# Fitting a nanobody to an S-layer homology domain

Our starting design is a nanobody that sets all three of its CDR loops against an S-layer homology domain-containing protein from Paenibacillus aceti. Every structure and binding effect here is a computed estimate, untested by experiment.

The target: MTREEMAVMLIRAYSLFIGEELNPAAATPFKDAGEIAPYARSFVDQAVDLGLLKGRGAVEFAPKSALTRAESAQVIVNLLGGLTH

The starting nanobody: QVQLQESGGGLVQAGGSLRLSCAASGRTLSLYSRGWFRQAPGKEREFVAAILGISGDTYDADSVKGRFAISRDNAKNTVYLQMNSLKPEDTAVYYCAAGPGRSSFGNPNNIKYWGQGTQVTVSS

Structure prediction before any mutation:
Amino acid sequence: MTREEMAVMLIRAYSLFIGEELNPAAATPFKDAGEIAPYARSFVDQAVDLGLLKGRGAVEFAPKSALTRAESAQVIVNLLGGLTH
Amino acid sequence: QVQLQESGGGLVQAGGSLRLSCAASGRTLSLYSRGWFRQAPGKEREFVAAILGISGDTYDADSVKGRFAISRDNAKNTVYLQMNSLKPEDTAVYYCAAGPGRSSFGNPNNIKYWGQGTQVTVSS
Repeated sequence: MTREEMAVMLIRAYSLFIGEELNPAAATPFKDAGEIAPYARSFVDQAVDLGLLKGRGAVEFAPKSALTRAESAQVIVNLLGGLTH
Repeated sequence: QVQLQESGGGLVQAGGSLRLSCAASGRTLSLYSRGWFRQAPGKEREFVAAILGISGDTYDADSVKGRFAISRDNAKNTVYLQMNSLKPEDTAVYYCAAGPGRSSFGNPNNIKYWGQGTQVTVSS
């Protein structure tokens, strides 16, 4: 699963858990923002805005890269931790 | 269904410190980012500081950077604003706020939940 695909899934899960539609987020300032597929752009912006996903390095998102096992585990732990309170 | 209650406001001399608390109740509280706005008489509410629910990352306004620090205790569903080196210009009603992400705090109209406010008065 690519990082931009994961952003879509995370935002859909988050919206379901809080029971609300999310407001649009500010566009992320990544140098590779043009590589983000149009279907994923708003989801990437929202995922970064929420802190569900972070950039890689100072200026990149890496939308086409696979999630590492560590990243996947950390994102799931953060989201599940929010559900307990 | 999030309810927010501020405490810790009061009168303090310039140079002094206060710690504000915002206790929250409701479901999925840790998924919401929480933070503080303030409103001086005759002015619009302005952002002070926020902490993201998911990541715990913090953000603060330039006017308070280095003087105020936001933190949280998830076990108590409470966020804190430690205010140091207070100035008369910090005099305002301080409101706790909750919203999904960082962009919620860029515009008060995007905030879903507000506390009732607590007065902070800094005398010279």

Numbering is sequential along each chain, with no antibody scheme. In CDR1, Leu29 and Ser30 make backbone hydrogen bonds with the target's His85, Leu31 rests on its Tyr14, Ile18 and Gly82, and Tyr32 hydrogen-bonds to its Glu20. In CDR2, Ile54 lies against the target's Tyr14, Gly51, Leu52 and Asn78, while Asp57 forms a salt bridge with its Lys54. In CDR3, Pro100 meets the target's Tyr14 and Leu22, and Arg102 and Ser103 hold its Asp49.

Each mutant is built on the best nanobody so far, the incumbent, and compared with it.

## 1. Arg102Tyr

The predicted affinity conferred by Arg102Tyr trails the incumbent's. This CDR3 arginine bonds to the target's Asp49 backbone to backbone, and the mutant has no reliable placement. Tyrosine could make that same bond, so perhaps what matters is positive charge near the aspartate.

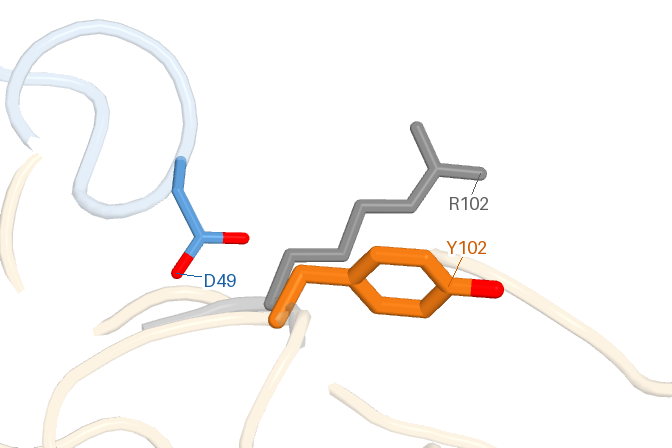
Arg102Tyr beside Asp49, with the old side chain gray, the new one orange and target residues blue. Each close-up shows one of several predicted models, with close polar atoms joined by dashes; the text counts only contacts that most of the models share.

## 2. Gly101His

Next we model Gly101His, and it appears to impair binding severely. Gly101, in CDR3, only grazes the target's Asp49 and Leu50, and with histidine the complex is uncertain. A ring may crowd this spot, or the loop may need glycine's flexibility.

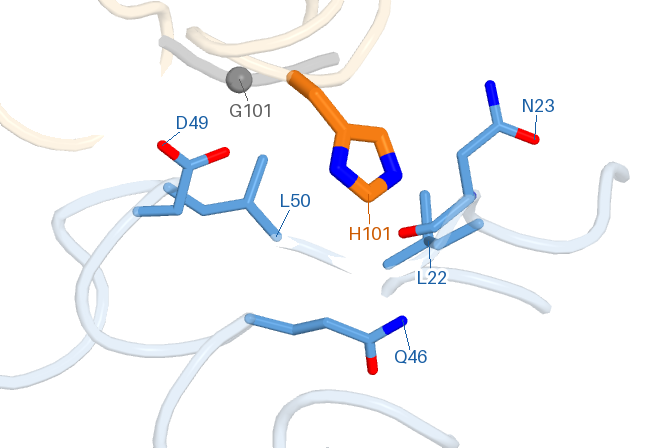
Gly101His near the target's Leu22, Asn23, Asp49 and Leu50.

## 3. Gly101Val

Set against the incumbent, Gly101Val greatly underperforms in predicted binding. Again, light contact with the target's Asp49 and Leu50 gives way to an unsettled model. Valine is smaller than histidine, but its branching restricts the backbone, which suggests that loop shape matters.

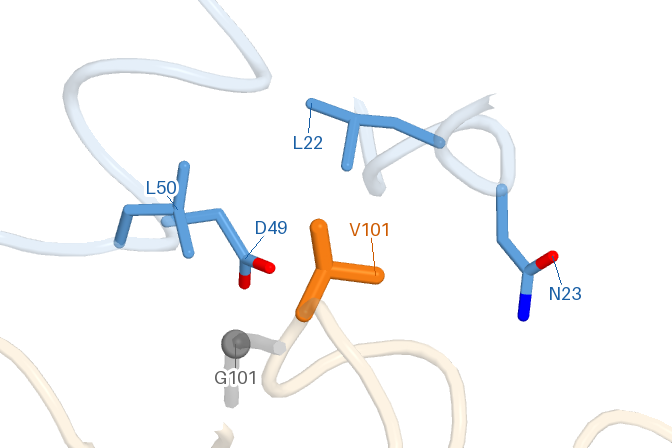
Gly101Val near the target's Leu22, Asn23, Asp49 and Leu50.

## 4. Thr28Arg

If we make Thr28Arg, we expect the incumbent to be roughly matched as a binder. The CDR1 threonine skims the target, whereas arginine leans on its His85, and neighboring Arg27 gains a salt bridge to its Glu20. But the nanobody's Leu29 and Ser55 lose contacts, so gains and losses may cancel.

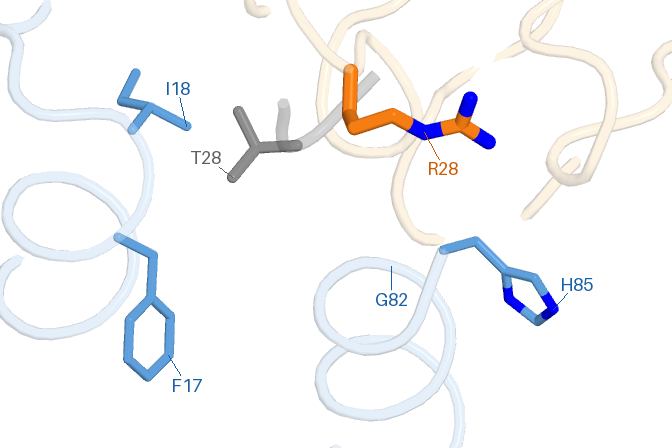
Thr28Arg with the target's Phe17, Ile18, Gly82 and His85.

## 5. Leu31Phe

With Leu31Phe, computed affinity falls short of the incumbent's. The CDR1 leucine nestles among the target's Tyr14, Ile18 and Gly82, and its backbone bonds to Tyr14. The mutant cannot be placed with confidence. Phenylalanine is also hydrophobic, but probably too bulky between these helices.

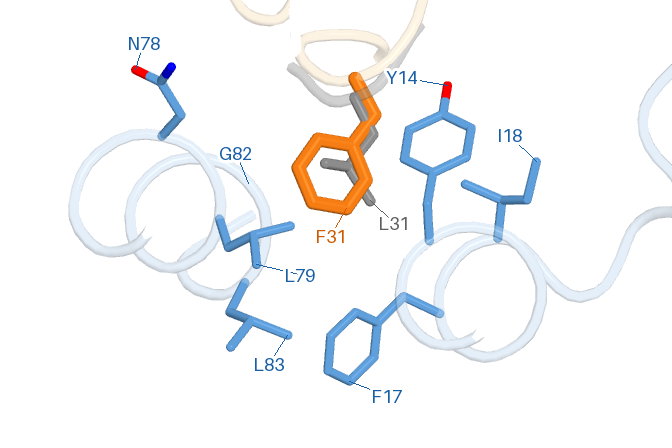
Leu31Phe among the target's Tyr14, Phe17, Ile18, Gly82 and Leu83.

## 6. Ser30Asn/Gly101Glu

Here we model Ser30Asn/Gly101Glu, which appears to weaken binding. Ser30 sits against the target's Gly82 and His85, and Gly101 brushes its Asp49. No dependable pose emerges. Glutamate beside aspartate could be repulsive, but we cannot separate the two swaps.

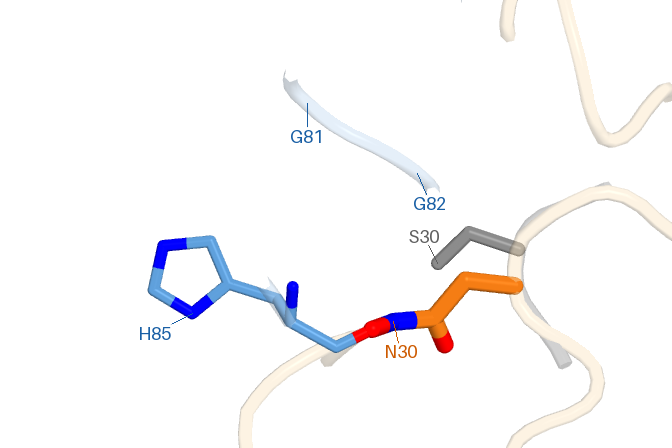
Ser30Asn beside the target's Gly81, Gly82 and His85.

## 7. Ser55Ile

Ser55Ile stands far below the incumbent in predicted binding. This CDR2 serine lies against the target's Gly51, and isoleucine leaves the binding mode unresolved. A branched, greasy side chain may be a poor partner for the polar backbone of that loop.

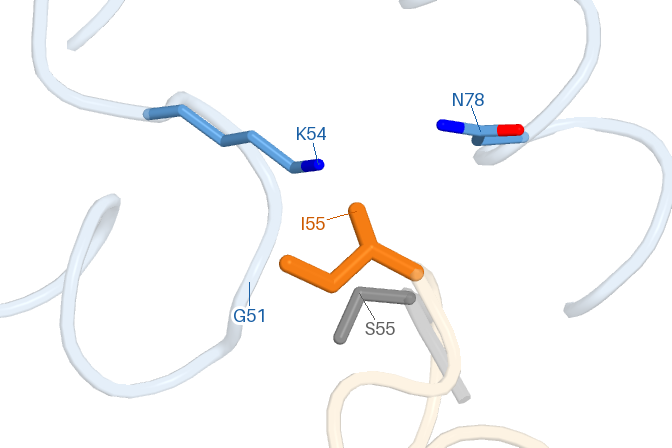
Ser55Ile near the target's Gly51, Lys54 and Asn78.

## 8. Ser103Lys/Asn110Trp

Make Ser103Lys/Asn110Trp, and the incumbent is expected to remain the better binder. In CDR3, Ser103 hydrogen-bonds to the target's Asp49, while Asn110 hardly reaches its Asn23. Both swaps add bulk, and either might explain why the model finds no convincing fit.

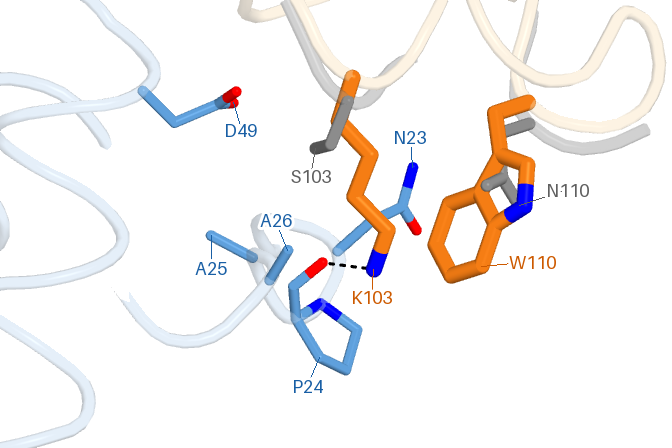
Ser103Lys/Asn110Trp near the target's Asn23, Pro24 and Asp49.

## 9. Ile54Tyr/Arg102Asn

The predicted affinity of Ile54Tyr/Arg102Asn lags far behind the incumbent's. Ile54 fits against the target's Tyr14, Gly51, Leu52 and Asn78, and Arg102 bonds to its Asp49. The mutant's position is uncertain. Tyrosine may overfill its site, but the arginine's charge disappears too, so we cannot assign blame.

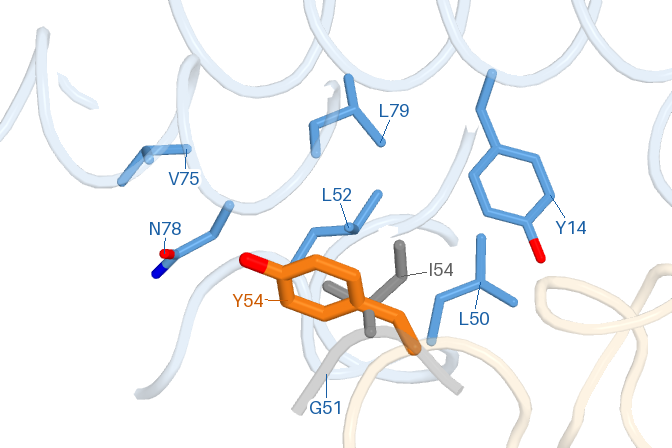
Ile54Tyr among the target's Tyr14, Gly51, Leu52 and Asn78.

## 10. Pro100Leu

Now we model Pro100Leu, and it appears to enhance binding. Proline touches the target's Tyr14 and Leu22; leucine gives up Tyr14, keeps Leu22 and reaches Ile18 and Glu20. The longer aliphatic side chain plausibly covers this largely hydrophobic patch better.

The nanobody's Ser30 and Lys112 also gain hydrogen bonds to the target's backbone, though CDR1 loosens its hold on the target's His85. This mutant becomes the incumbent.

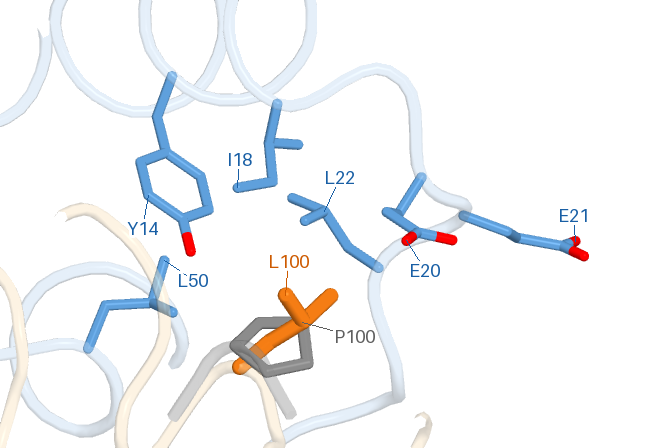
Pro100Leu with the target's Tyr14, Ile18, Glu20 and Leu22.

## 11. Ser103Asn

Against the new incumbent, Ser103Asn is about level in predicted binding. Serine's side-chain bond to the target's Asp49 is traded for one from asparagine to the backbone of its Pro24. The nanobody's backbone still holds Asp49, so this looks like an even exchange. We keep serine.

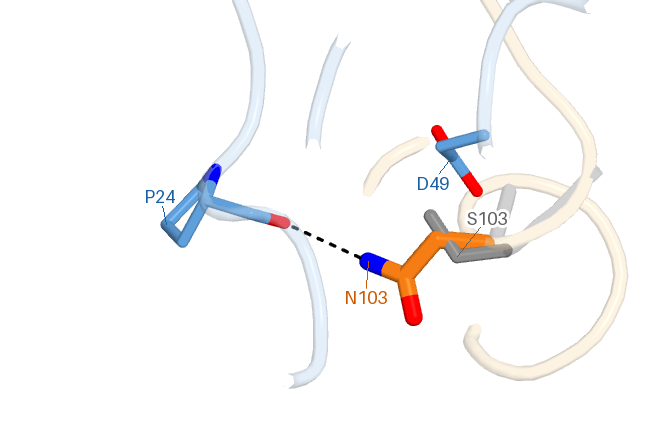
Ser103Asn with the target's Pro24 and Asp49.

## 12. Gly101Glu/Asn110Asp

If Gly101Glu/Asn110Asp goes ahead, the incumbent is predicted to bind better. Glu101 lies against the target's Asp49 and Leu50, which glycine only grazed, and hydrogen-bonds to its Asn23. Asp110 keeps asparagine's contact with that Asn23 and adds a backbone bond.

So a side chain can fit at 101, yet more contacts need not help. Extra negative charge near the target's Asp49 may be the cost, or it may be Ser30's lost bond to the target's Gly82.

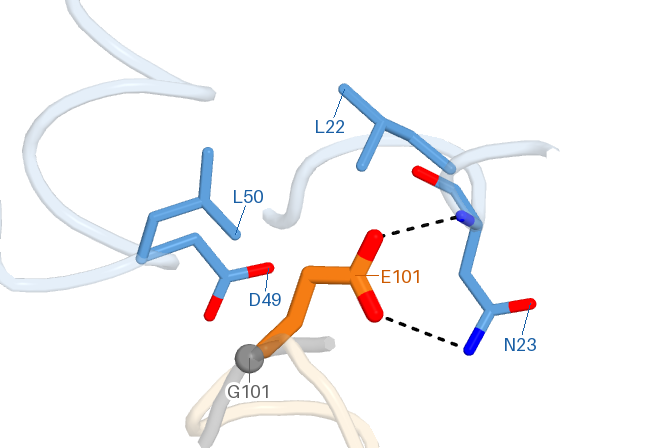
Gly101Glu against the target's Leu22, Asn23, Asp49 and Leu50.

## 13. Ser30Gly

The predicted affinity conferred by Ser30Gly exceeds the incumbent's. Serine hydrogen-bonds to the backbone of the target's Gly82, whereas glycine only skims Gly82 and His85. The contacts don't explain this gain, though glycine may let CDR1 settle with less strain. We carry it forward.

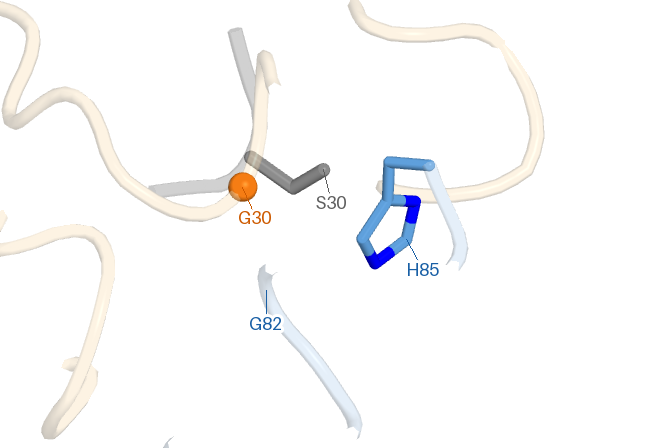
Ser30Gly beside the target's Gly82 and His85.

## 14. Asn110Val

We model Asn110Val, and it appears to leave binding essentially unaffected. Both side chains rest on the target's Asn23, so asparagine's amide seems dispensable. The incumbent stays.

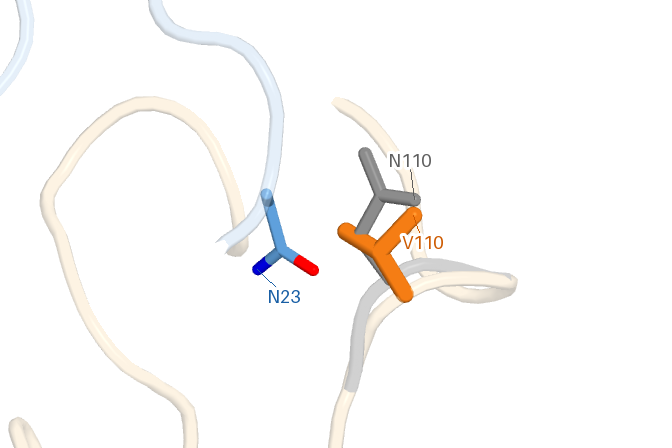
Asn110Val beside the target's Asn23.

## 15. Ser103Ala

Ser103Ala roughly matches the incumbent in computed binding. Alanine loses the hydroxyl's bond to the target's Asp49, but the backbone bond survives and Arg102 adds one. The main chain seems to do the work here. The swap is not kept.

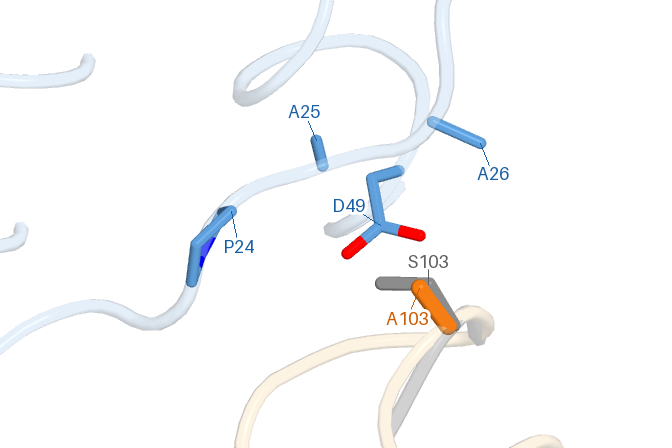
Ser103Ala near the target's Pro24, Ala25, Ala26 and Asp49.

## 16. Ser55Asn/Asn110Leu

Make Ser55Asn/Asn110Leu, and we expect the incumbent to be outperformed. Asn55 keeps serine's contact with the target's Gly51 and adds a hydrogen bond to its backbone, which isoleucine's side chain could not offer. Leu110 extends from the target's Asn23 onto the nonpolar ring of Pro24.

Nearby, Ser103 gains a bond to the target's Asn23, while Ile54 and Leu100 shed some contact. Neither swap is tested alone, so the credit goes to the pair, and both join the incumbent.

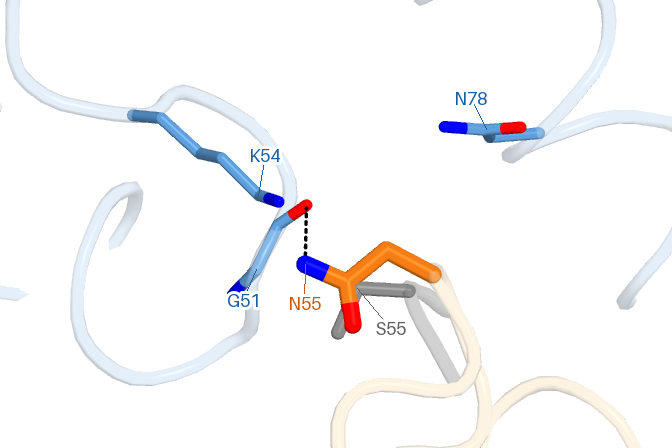
Ser55Asn near the target's Gly51, Lys54 and Asn78.

## 17. Leu31Gly

With Leu31Gly, predicted affinity about equals the incumbent's. Leucine's packing against the target's Tyr14, Phe17, Ile18, Gly82 and Leu83 vanishes, but glycine keeps the backbone bond to Tyr14 and adds one to Gly82. Other contacts reshuffle, with the nanobody's Ile54 taking up the target's Gly82 and Leu83, perhaps in compensation. The site seems to forgive less bulk more readily than more. Leucine stays.

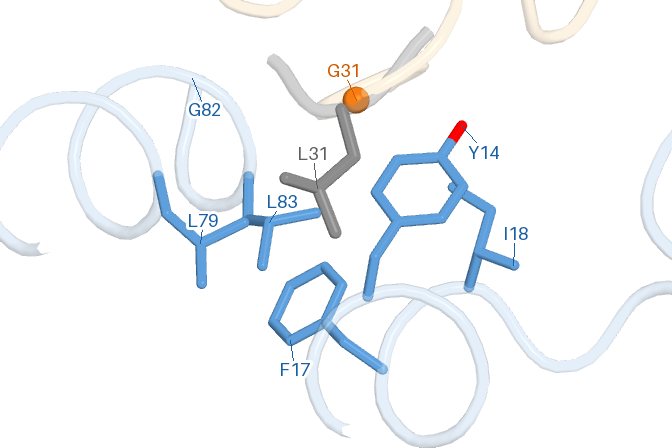
Leu31Gly among the target's Tyr14, Phe17, Ile18, Gly82 and Leu83.

## 18. Arg27His

When we model Arg27His, binding appears about unchanged. The CDR1 arginine hydrogen-bonds to the backbone of the target's Phe17, while histidine makes no lasting contact. That bond probably contributes little, and we keep the incumbent.

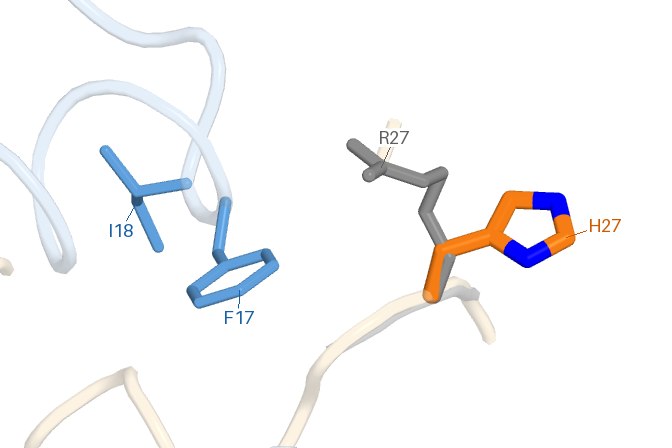
Arg27His near the target's Phe17 and Ile18.

## What this target wants

The best design carries Ser30Gly/Ser55Asn/Pro100Leu/Asn110Leu. It is predicted to bind far better than the start, with a confidently modeled interface.

Its sequence: QVQLQESGGGLVQAGGSLRLSCAASGRTLGLYSRGWFRQAPGKEREFVAAILGINGDTYDADSVKGRFAISRDNAKNTVYLQMNSLKPEDTAVYYCAAGLGRSSFGNPNLIKYWGQGTQVTVSS

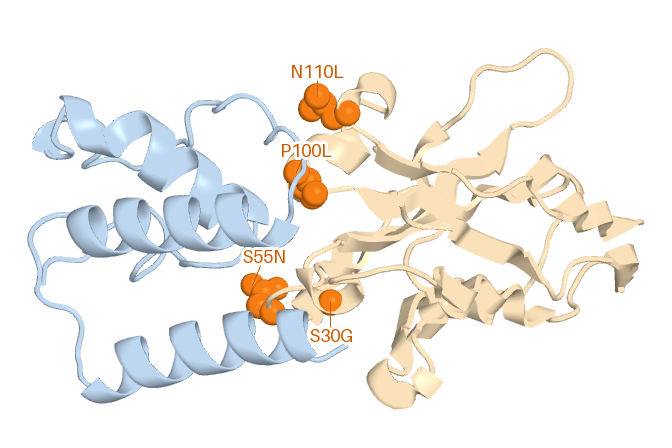
The final complex, with the target pale blue, the nanobody pale orange and the side chains that differ from the start as orange spheres.

The predictions favor aliphatic side chains over the target's hydrophobic patch: Leu100 on its Ile18 and Leu22, with Leu31 and Ile54 around its Tyr14. They favor glycine at nanobody position 30 and, as a pair, asparagine at 55 and leucine at 110, facing the target's Gly51 and Pro24 respectively.

Polar contacts surround that core. The backbone of Arg102 and Ser103 holds the target's Asp49, and CDR1's backbone holds its Tyr14, Gly82 and His85. Tyr32 and Asp57, both untested by swaps, meet the target's Glu20 and Lys54. Nanobody positions 27 and 28 tolerate the swaps tried, and 103 accepts small residues.

The predictions disfavor replacing Gly101 or Arg102, putting phenylalanine at 31, or putting isoleucine at 55. Large side chains at 54, 103 and 110 are suspect too, though seen only in paired swaps. Overall, they favor modest hydrophobic side chains that leave room for the loops to make their backbone hydrogen bonds.